# An antibody Fv against an HPt domain-containing protein

The surface covered by this antibody fragment was largely helical, with a run of acidic side chains flanked by nonpolar patches. It belonged to an HPt domain-containing protein from Paracoccaceae.

Target sequence: MTMVFEFRPSERIVIDTATLGDLFTRLGDRGAEDFVMETVEAISDTLAEVDGLLRKDRMDEIAPRAQRVSKLSAAIGLTSLARVSRDMGIAARRGDLVAYRAVWERLVRIGDRSLAQVWEVPGLSV

Starting Fv: VH: QVQLVQSGAEVKKPGASVKVSCKASGYTFTDGPVNWMRQAPGQGLEWMGWIRIQDGSATYADKFQGRVTFTLDTSISTAYMELSRLRSDDTAVYYCARRFFRFFTRSKFYWGQGTLVTVSS VL: DVVMTQSPLSLPVTLGQPASISCRSSQSLLQLDVLDLLHWYLQKPGQSPQLLIYLASDRASGVPDRFSGSGSGTDFTLKISRVEAEDVGVYYCMQRVQRPFTFGQGTKLEIK

Co-folded model of the target and the binder:
């Protein structure tokens, strides 16, 4: 008996709108826009750096960068990206190459979707 | 190759207006604001404001409010800065600048070559 | 407006020696304990400014690793470990915490 399974995404994108609301309250509309813009760019640049280090198998240099992405993601409510970036850091610290590649593939999917969705938040420039 | 190409140097009399253009080439004119800065001869940089391409909304530094207007012509990928009621202390090189980034790549910040505006009697 | 104060304003340096430029802001540039919204630009003679360091410590694309930025809050430092002839120009810090975005006065680096 052959079972056919329909492939589905393994992880939902979670955006913490309460965190985003806090940004607008604490920083004002302009301040929140500027902070989110700078944070998204910092995340993207750090992930580009991780991609370079991954291709060179420099895993000991990746863990602090994964921690940075996790912290930045949490600060703008990108909860799914924050969690997968933490998992990346754990895999990198252990030197677990197989887990590392699997987590990286998840991170790229979640990162791409999360960054695209942050620009759909009302009040942000896109 | 991405470039921001500005219009040529201008000489104006006090009280006149000047309009500087900034044309993007190598890309479609789609993302991020166009910033405008100026630099008087031998002086530092000064942010004048920006215009957002998506909705045409502009933000002006208070010093320039009421004298500067930013506009866009998206059909030709061009931003404009118009400064009116020119004074001799408006003599400066005027720059447009904007950021280009793609996800998972390092962002780049491009400046136009600058446009010298000289205001003299 | 946020006031950005650089020192020194003139910096003569011998080739191959280190250089250090200070930037101080009138209010904290550290947002939510995660990012310092402070950038460094270099304007070489006769050229448009170019981004050198963003977010206090991150080198822009193509910038040599002899350039480094440090500091947080109100005090920031740009360091050049070994000055080369191509490093001549005016260095500016810039804040993006509050509009209008403001620059320091500039530090002119020269070879002596």
């Amino acid at each position: 008996m052959t079972m056919v399974f329909e492939f589905r995404p393994s992880e939902r994108i979670v955006i913490d709108t309460a965190t985003l609301g806090d940004l607008f309250t604490r920083l004002g509309d302009r301040g929140a826009e500027d902070f989110v813009m700078e944070t998204v760019e910092a995340i993207s640049d750090t992930l580009a750096e991780v991609d370079g280090l991954l291709r060179k198998d420099r895993m000991d240099e990746i863990a602090p960068r994964a921690q940075r992405v996790s912290k930045l993601s949490a600060a703008i409510g990108l909860t799914s990206l924050a969690r997968v970036s933490r998992d990346m850091g754990i895999a990198a610290r252990r030197g677990d190459l197989v887990a590392y590649r699997a987590v990286w593939e998840r991170l790229v999917r979640i990162g791409d979707r999360s960054l695209a969705q942050v620009w759909e938040v009302p009040g942000l420039s896109v | 190759q991405v470039q921001l190409v500005q219009s040529g140097a201008e000489v104006k009399k006090p009280g006149a207006s000047v309009k500087v253009s900034c044309k993007a080439s190598g890309y479609t004119f789609t993302d991020g604001p166009v910033n405008w800065m100026r630099q008087a001869p031998g002086q530092g940089l000064e942010w004048m404001g920006w215009i957002r391409i998506q909705d045409g909304s502009a933000t002006y530094a208070d010093k320039f409010q009421g004298r500067v207007t930013f506009t866009l012509d998206t059909s030709i990928s061009t931003a404009y800065m118009e400064l009116s009621r020119l004074r001799s202390d408006d003599t400066a090189v005027y720059y447009c600048a904007r950021r280009f980034f793609r996800f998972f790549t390092r962002s780049k910040f491009y400046w136009g070559q600058g446009t010298l505006v000289t205001v003299s009697s | 407006d946020v006031v950005m104060t650089q020192s020194p304003l003139s910096l003569p340096v011998t080739l191959g020696q280190p250089a250090s430029i200070s930037c101080r802001s009138s209010q904290s540039l550290l947002q939510l304990d995660v990012l310092d919204l402070l950038h460094w630009y270099l304007q070489k003679p006769g050229q448009s400014p170019q981004l050198l360091i963003y977010l206090a410590s991150d080198r822009a694309s193509g910038v040599p690793d002899r350039f480094s930025g440090s500091g947080s809050g109100t005090d920031f430092t740009l360091k050049i470990s070994r000055v080369e002839a191509e490093d001549v120009g005016v260095y500016y810090c810039m804040q993006r915490v509050q509009r209008p975005f403001t620059f320091g006065q500039g530090t002119k680096l020269e070879i002596k």

All structures and outcomes here were computed, not measured. Binder residues carry the prefix VH or VL, and numbering is sequential along each chain rather than by an antibody scheme. Each variant was built on, and compared with, the best design so far, called the template.

## VL V34Q

VL V34, in CDR-L1, lay against target F35, K71, L72 and A75. With glutamine there, the Fv was predicted to be a far looser partner. No reliable bound structure emerged, but a longer, polar side chain probably suited this mostly nonpolar patch poorly. The template kept valine.

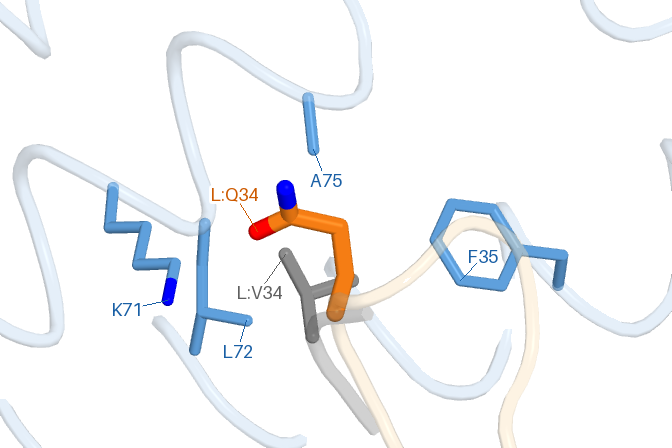
VL V34Q is shown with the old side chain in gray, the new in orange, and target F35, K71, L72 and A75 in blue. Throughout, dashed lines are the polar contacts of just the one model drawn; the discussion ignores those that don't recur across predictions.

## VL Q31T

VL Q31, also in CDR-L1, touched target F35. Carrying threonine instead, the binder was expected to bind much like the template, which was retained. Threonine still reached F35, suggesting that a shorter polar residue sufficed.

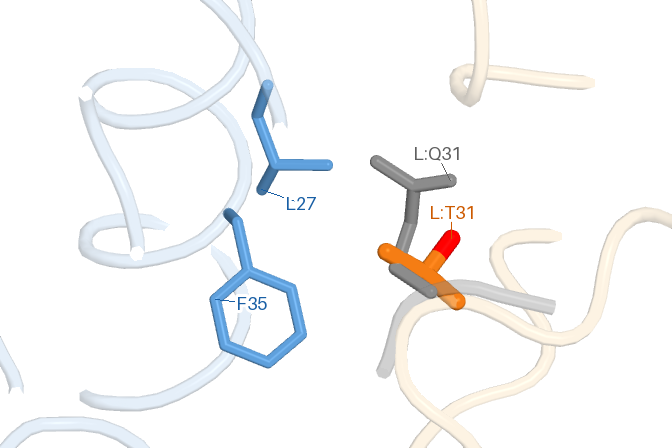
VL Q31T is shown with target L27 and F35.

## VL D58W

VL D58, in CDR-L2, formed a salt bridge with target R68. Modelled binding after the change to tryptophan was about the same. The ring rested against target A42, T46 and R68, so added packing may have offset the lost charge pair. Aspartate stayed.

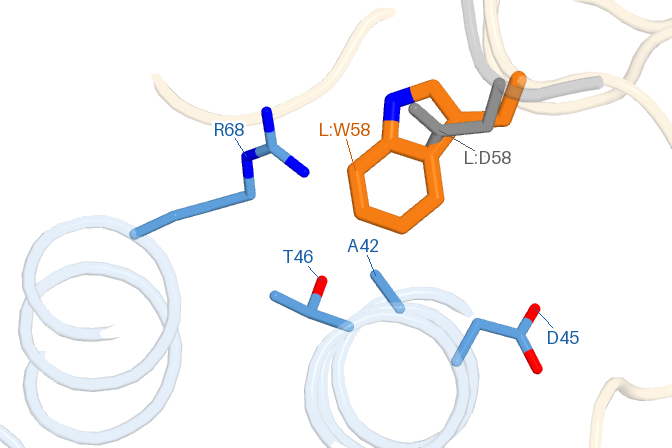
VL D58W is shown with target A42, D45, T46 and R68.

## VL Q31Y

VL Q31, the neighbour of target F35, was next changed to tyrosine. This rendered the binder far less potent in predicted binding, and it was dropped. The complex could not be modelled with confidence. Since threonine had been tolerated, the likelier problem was the ring's bulk rather than the loss of glutamine.

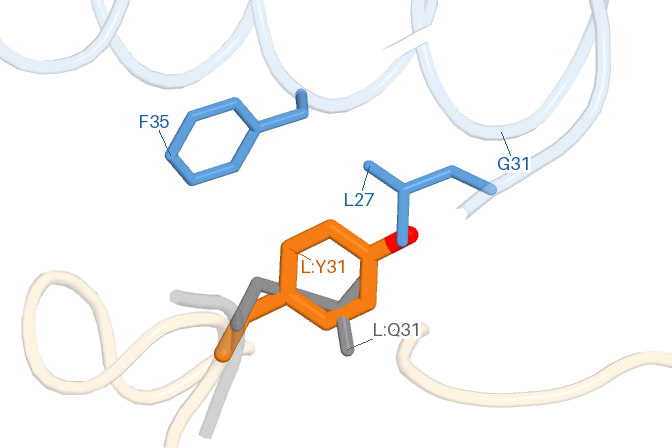
VL Q31Y is shown with target L27, G31 and F35.

## VH R102G/T105Q/R106P

In CDR-H3, VH R102 and VH T105 made backbone hydrogen bonds to target S44, while VH R106 paired with target E49. With glycine, glutamine and proline in their places, computed binding moved downward, and the template stood. The new contacts were uncertain. Proline removed a positive charge and, along with glycine, may have altered the loop's shape, but no mutation was isolated.

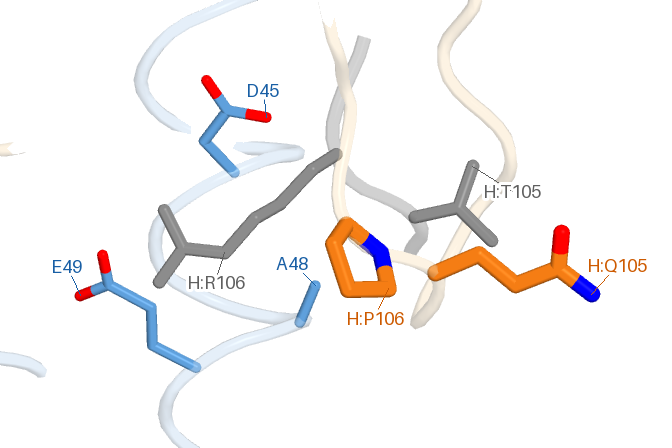
VH R106P and VH T105Q are shown with target D45, A48 and E49.

## VH W50M/R99Y and VL L35V

VH W50, in CDR-H2, only grazed target D34 and M37. VH R99, in CDR-H3, formed salt bridges with target E38 and E41, and VL L35, in CDR-L1, nestled against target F35, T39 and L72. The three mutations made the modelled binder much less sticky and were discarded. No convincing arrangement was found; lost charge pairing and thinner packing were both plausible causes.

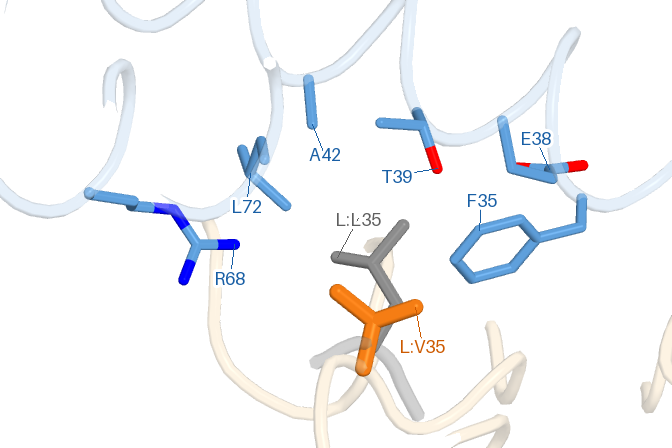
VL L35V is shown with target F35, E38, T39, A42, R68 and L72.

## VH F103R and VL L35K/R96Y

VH F103, in CDR-H3, contacted target L115, VL L35 sat in the patch around target F35, and VL R96, in CDR-L3, paired with target E38. With these three replaced, the target was predicted to find the Fv a far looser partner, so the template stayed. Its placement was unresolved. Putting charges on nonpolar surfaces while removing one from a salt bridge could explain the loss.

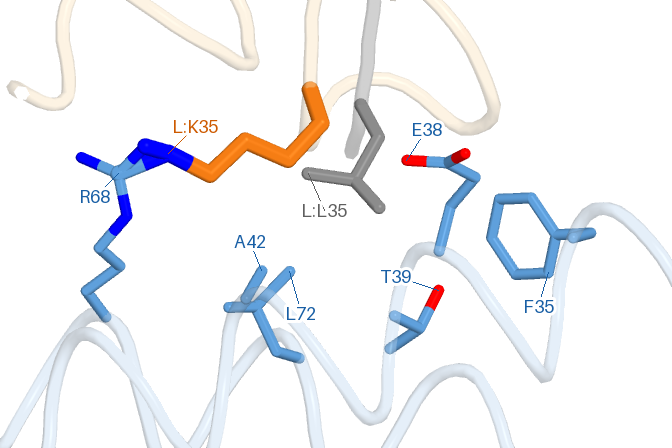
VL L35K is shown with target F35, E38, T39, A42, R68 and L72.

## VH D31G/R102P/F103Y

VH D31, in CDR-H1, had no lasting contact with the target, whereas VH R102 made its backbone bond to target S44 and VH F103 touched target L115. Carrying these mutations, the binder was computed to bind far worse than the template and was set aside. No dependable structure showed why. Proline, which restricts the backbone and lacks an amide hydrogen, was one suspect.

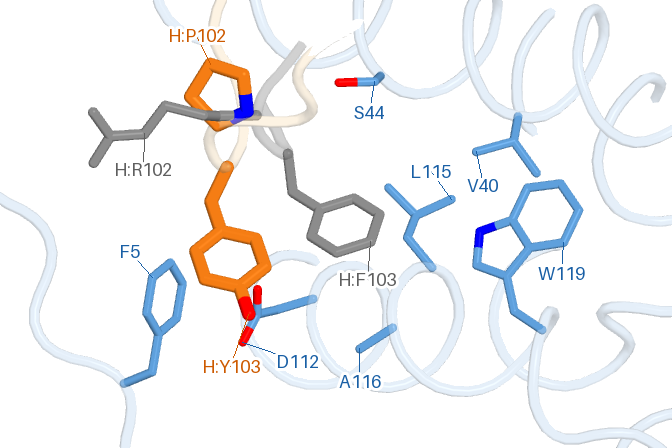
VH F103Y and VH R102P are shown with target residues including V40, S44, L115 and W119.

## VL L55G/R96S

VL L55, in CDR-L2, leaned on target E38 and A42, and VL R96 formed a salt bridge with that same glutamate. Predicted binding after both were shortened was weaker, and neither mutation was kept. The bound geometry was unclear, but the pair presumably stripped packing and charge compensation from around target E38.

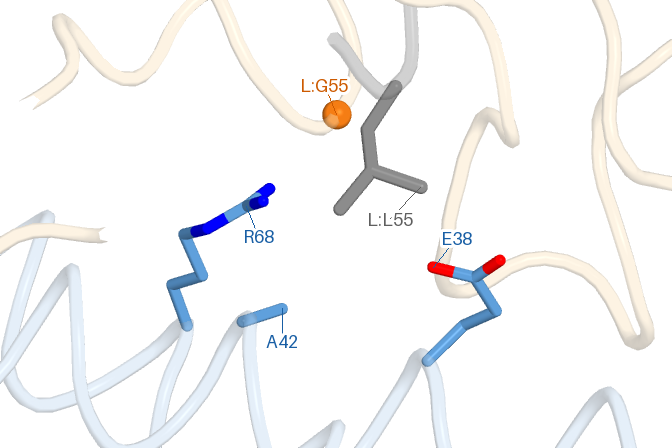
VL L55G is shown with target E38, A42 and R68.

## VH F103Y

VH F103, next to target L115, was now changed to tyrosine alone. This left the binder about as potent in modelled binding, and the template was unchanged. Tyrosine hydrogen-bonded to the backbone of target L115 and touched both L115 and A116, yet the added contacts brought no clear gain. The earlier loss with VH D31G/R102P/F103Y therefore probably involved one or both of the other mutations.

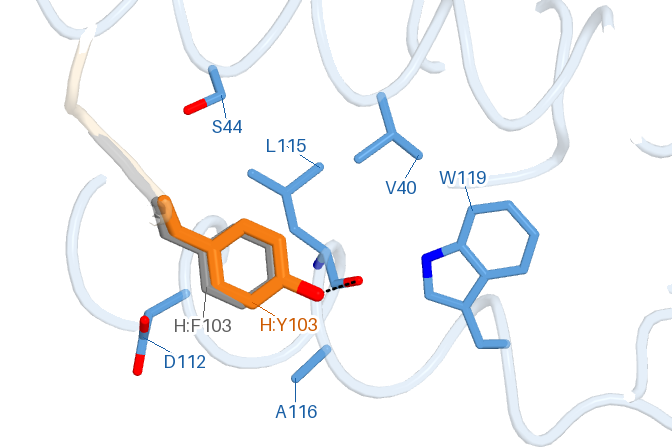
VH F103Y is shown with target V40, S44, D112, L115, A116 and W119.

## VH R99Y and VL L32Q/L35F

VH R99 paired with target E38 and E41. In CDR-L1, VL L32 lay against target L23 and F35, and VL L35 against target F35, T39 and L72. With all three mutated, predicted binding moved sharply downward, and the variant was dropped. No trustworthy complex was obtained. A lost charge, a polar group on a greasy surface and a crowding ring might each have contributed.

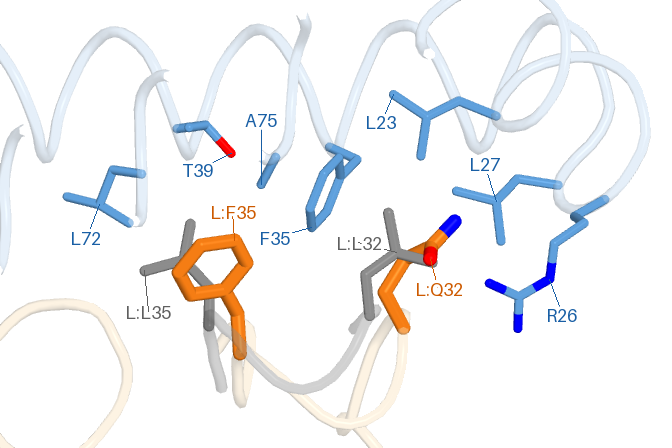
VL L35F and VL L32Q are shown with target residues including L23, F35, T39 and L72.

## VH R106K and VL F101Y

VH R106 formed the salt bridge to target E49, and VL F101, in CDR-L3, rested on target D34. These two conservative mutations made the binder stickier in the prediction, and the variant became the template. Lysine preserved the bridge and lay along target D45 and E49, while tyrosine kept the D34 contact and added a hydrogen bond to it. Both seemed suited to their acidic neighbours, though their contributions were not separated.

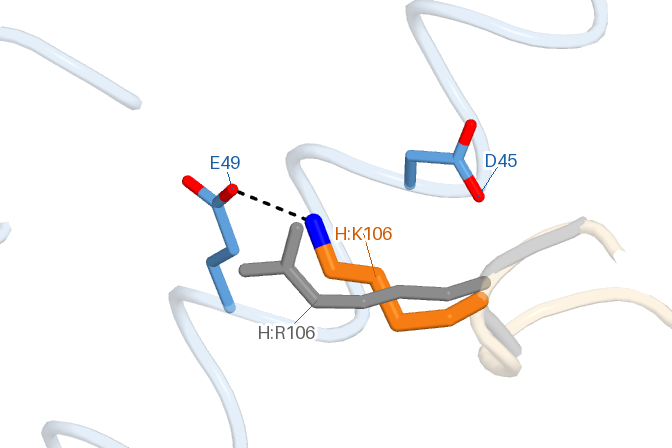
VH R106K is shown with target D45 and E49.

## VH F101V/F103P and VL R96K

In the new template's CDR-H3, VH F101 touched target V40 and S44, and VH F103 touched target S44, L47, G111 and L115. VL R96 still paired with target E38. With valine, proline and lysine introduced, the Fv was predicted to be a tighter partner, and all three were carried forward.

Valine met target E41, proline retained target L115, and lysine maintained the salt bridge, while VL L35 and VL L55 lost contact with target E38. These contacts did not explain the gain. Smaller residues and a stiffer backbone may have helped CDR-H3 settle.

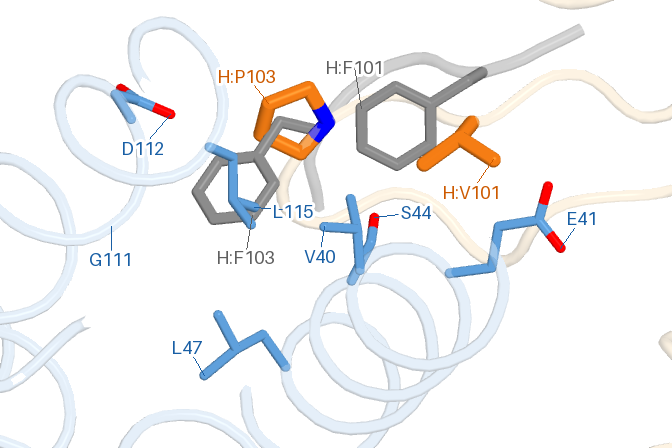
VH F103P and VH F101V are shown with target residues including V40, E41, S44 and L115.

## VL L37K

VL L37, in CDR-L1, lay against target E38. Carrying lysine there, the binder was expected to bind far worse than the template, so leucine stayed. Lysine touched E38 without forming a salt bridge. Elsewhere, VL L35 regained its E38 contact, but VL V34 and VL Y101 lost their packing against target F35 and D34, respectively. VL R99 lost its bridge to target E33, and VL D58 approached the like-charged target E49. A poorly accommodated charge may have shifted the light chain.

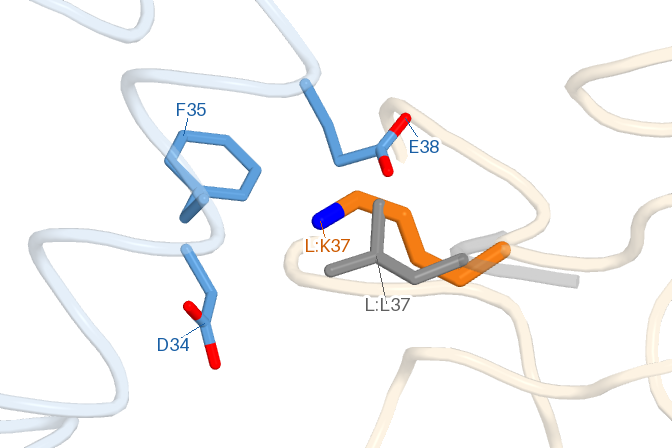
VL L37K is shown with target D34, F35 and E38.

## VH F109E

VH F109, in CDR-H3, made no persistent contact with the target. Computed binding after its change to glutamate was stronger, and the mutation joined the template. Glutamate made no persistent contact either, although VH K106 now touched target A48 and VL K96 lost its packing against target E38 while keeping the salt bridge. The effect was presumably indirect, perhaps through loop positioning.

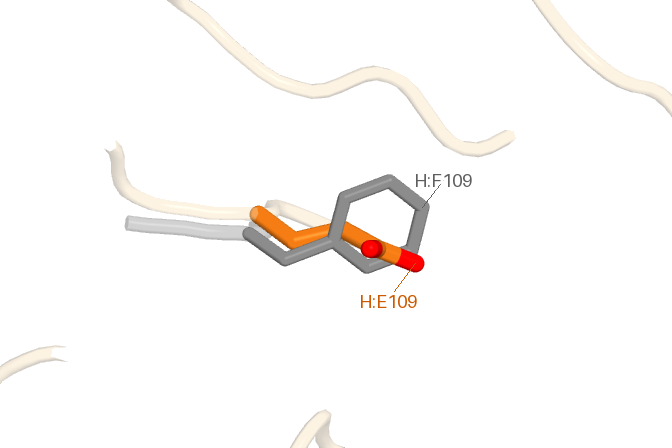
VH F109E is shown with no target residue near enough to be drawn.

## The resulting design and what this target favored

The best design combined VH F101V/F103P/R106K/F109E with VL R96K/F101Y. It was predicted to bind far better than the starting Fv, with moderate confidence in its modelled interface.

Final Fv: VH: QVQLVQSGAEVKKPGASVKVSCKASGYTFTDGPVNWMRQAPGQGLEWMGWIRIQDGSATYADKFQGRVTFTLDTSISTAYMELSRLRSDDTAVYYCARRFVRPFTKSKEYWGQGTLVTVSS VL: DVVMTQSPLSLPVTLGQPASISCRSSQSLLQLDVLDLLHWYLQKPGQSPQLLIYLASDRASGVPDRFSGSGSGTDFTLKISRVEAEDVGVYYCMQKVQRPYTFGQGTKLEIK

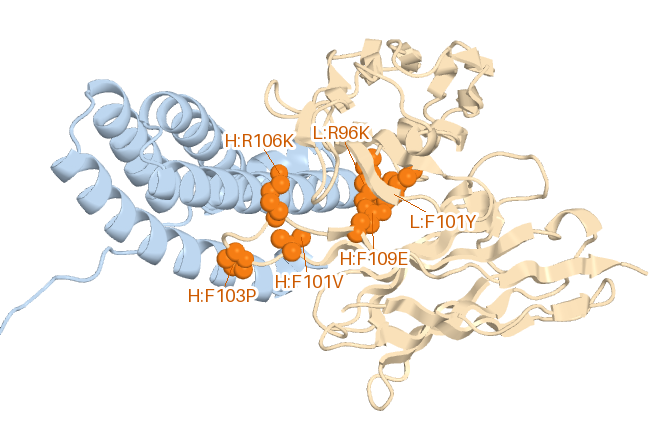
The final complex is shown with the target in pale blue, the binder in pale orange, and side chains changed from the start as orange spheres.

The predictions favored positive charges placed to pair with the target's acids: VH R52 with E33, VL R99 with E33 and D34, VL K96 with E38, VH R99 with E41, and VH K106 with E49. Hydrogen bonds complemented these, from VL Y101 to target D34, VL H39 to target E38, and VL Y54 and VH S107 to target D45.

On the nonpolar patches, they favored keeping aliphatic VL L32, VL V34 and VL L35 around target F35. Aromatic VH F104, never varied, lay against target L47, W104, L107 and V108, while CDR-H3 made backbone hydrogen bonds to target S44.

The predictions argued against glutamine at VL 34, a bulky ring at VL 31 and lysine at VL 37, despite its acidic neighbour. Less directly, combined mutations cautioned against replacing VL L35 or VH R102, or removing the positive charge at VH 99, VH 106 or VL 96.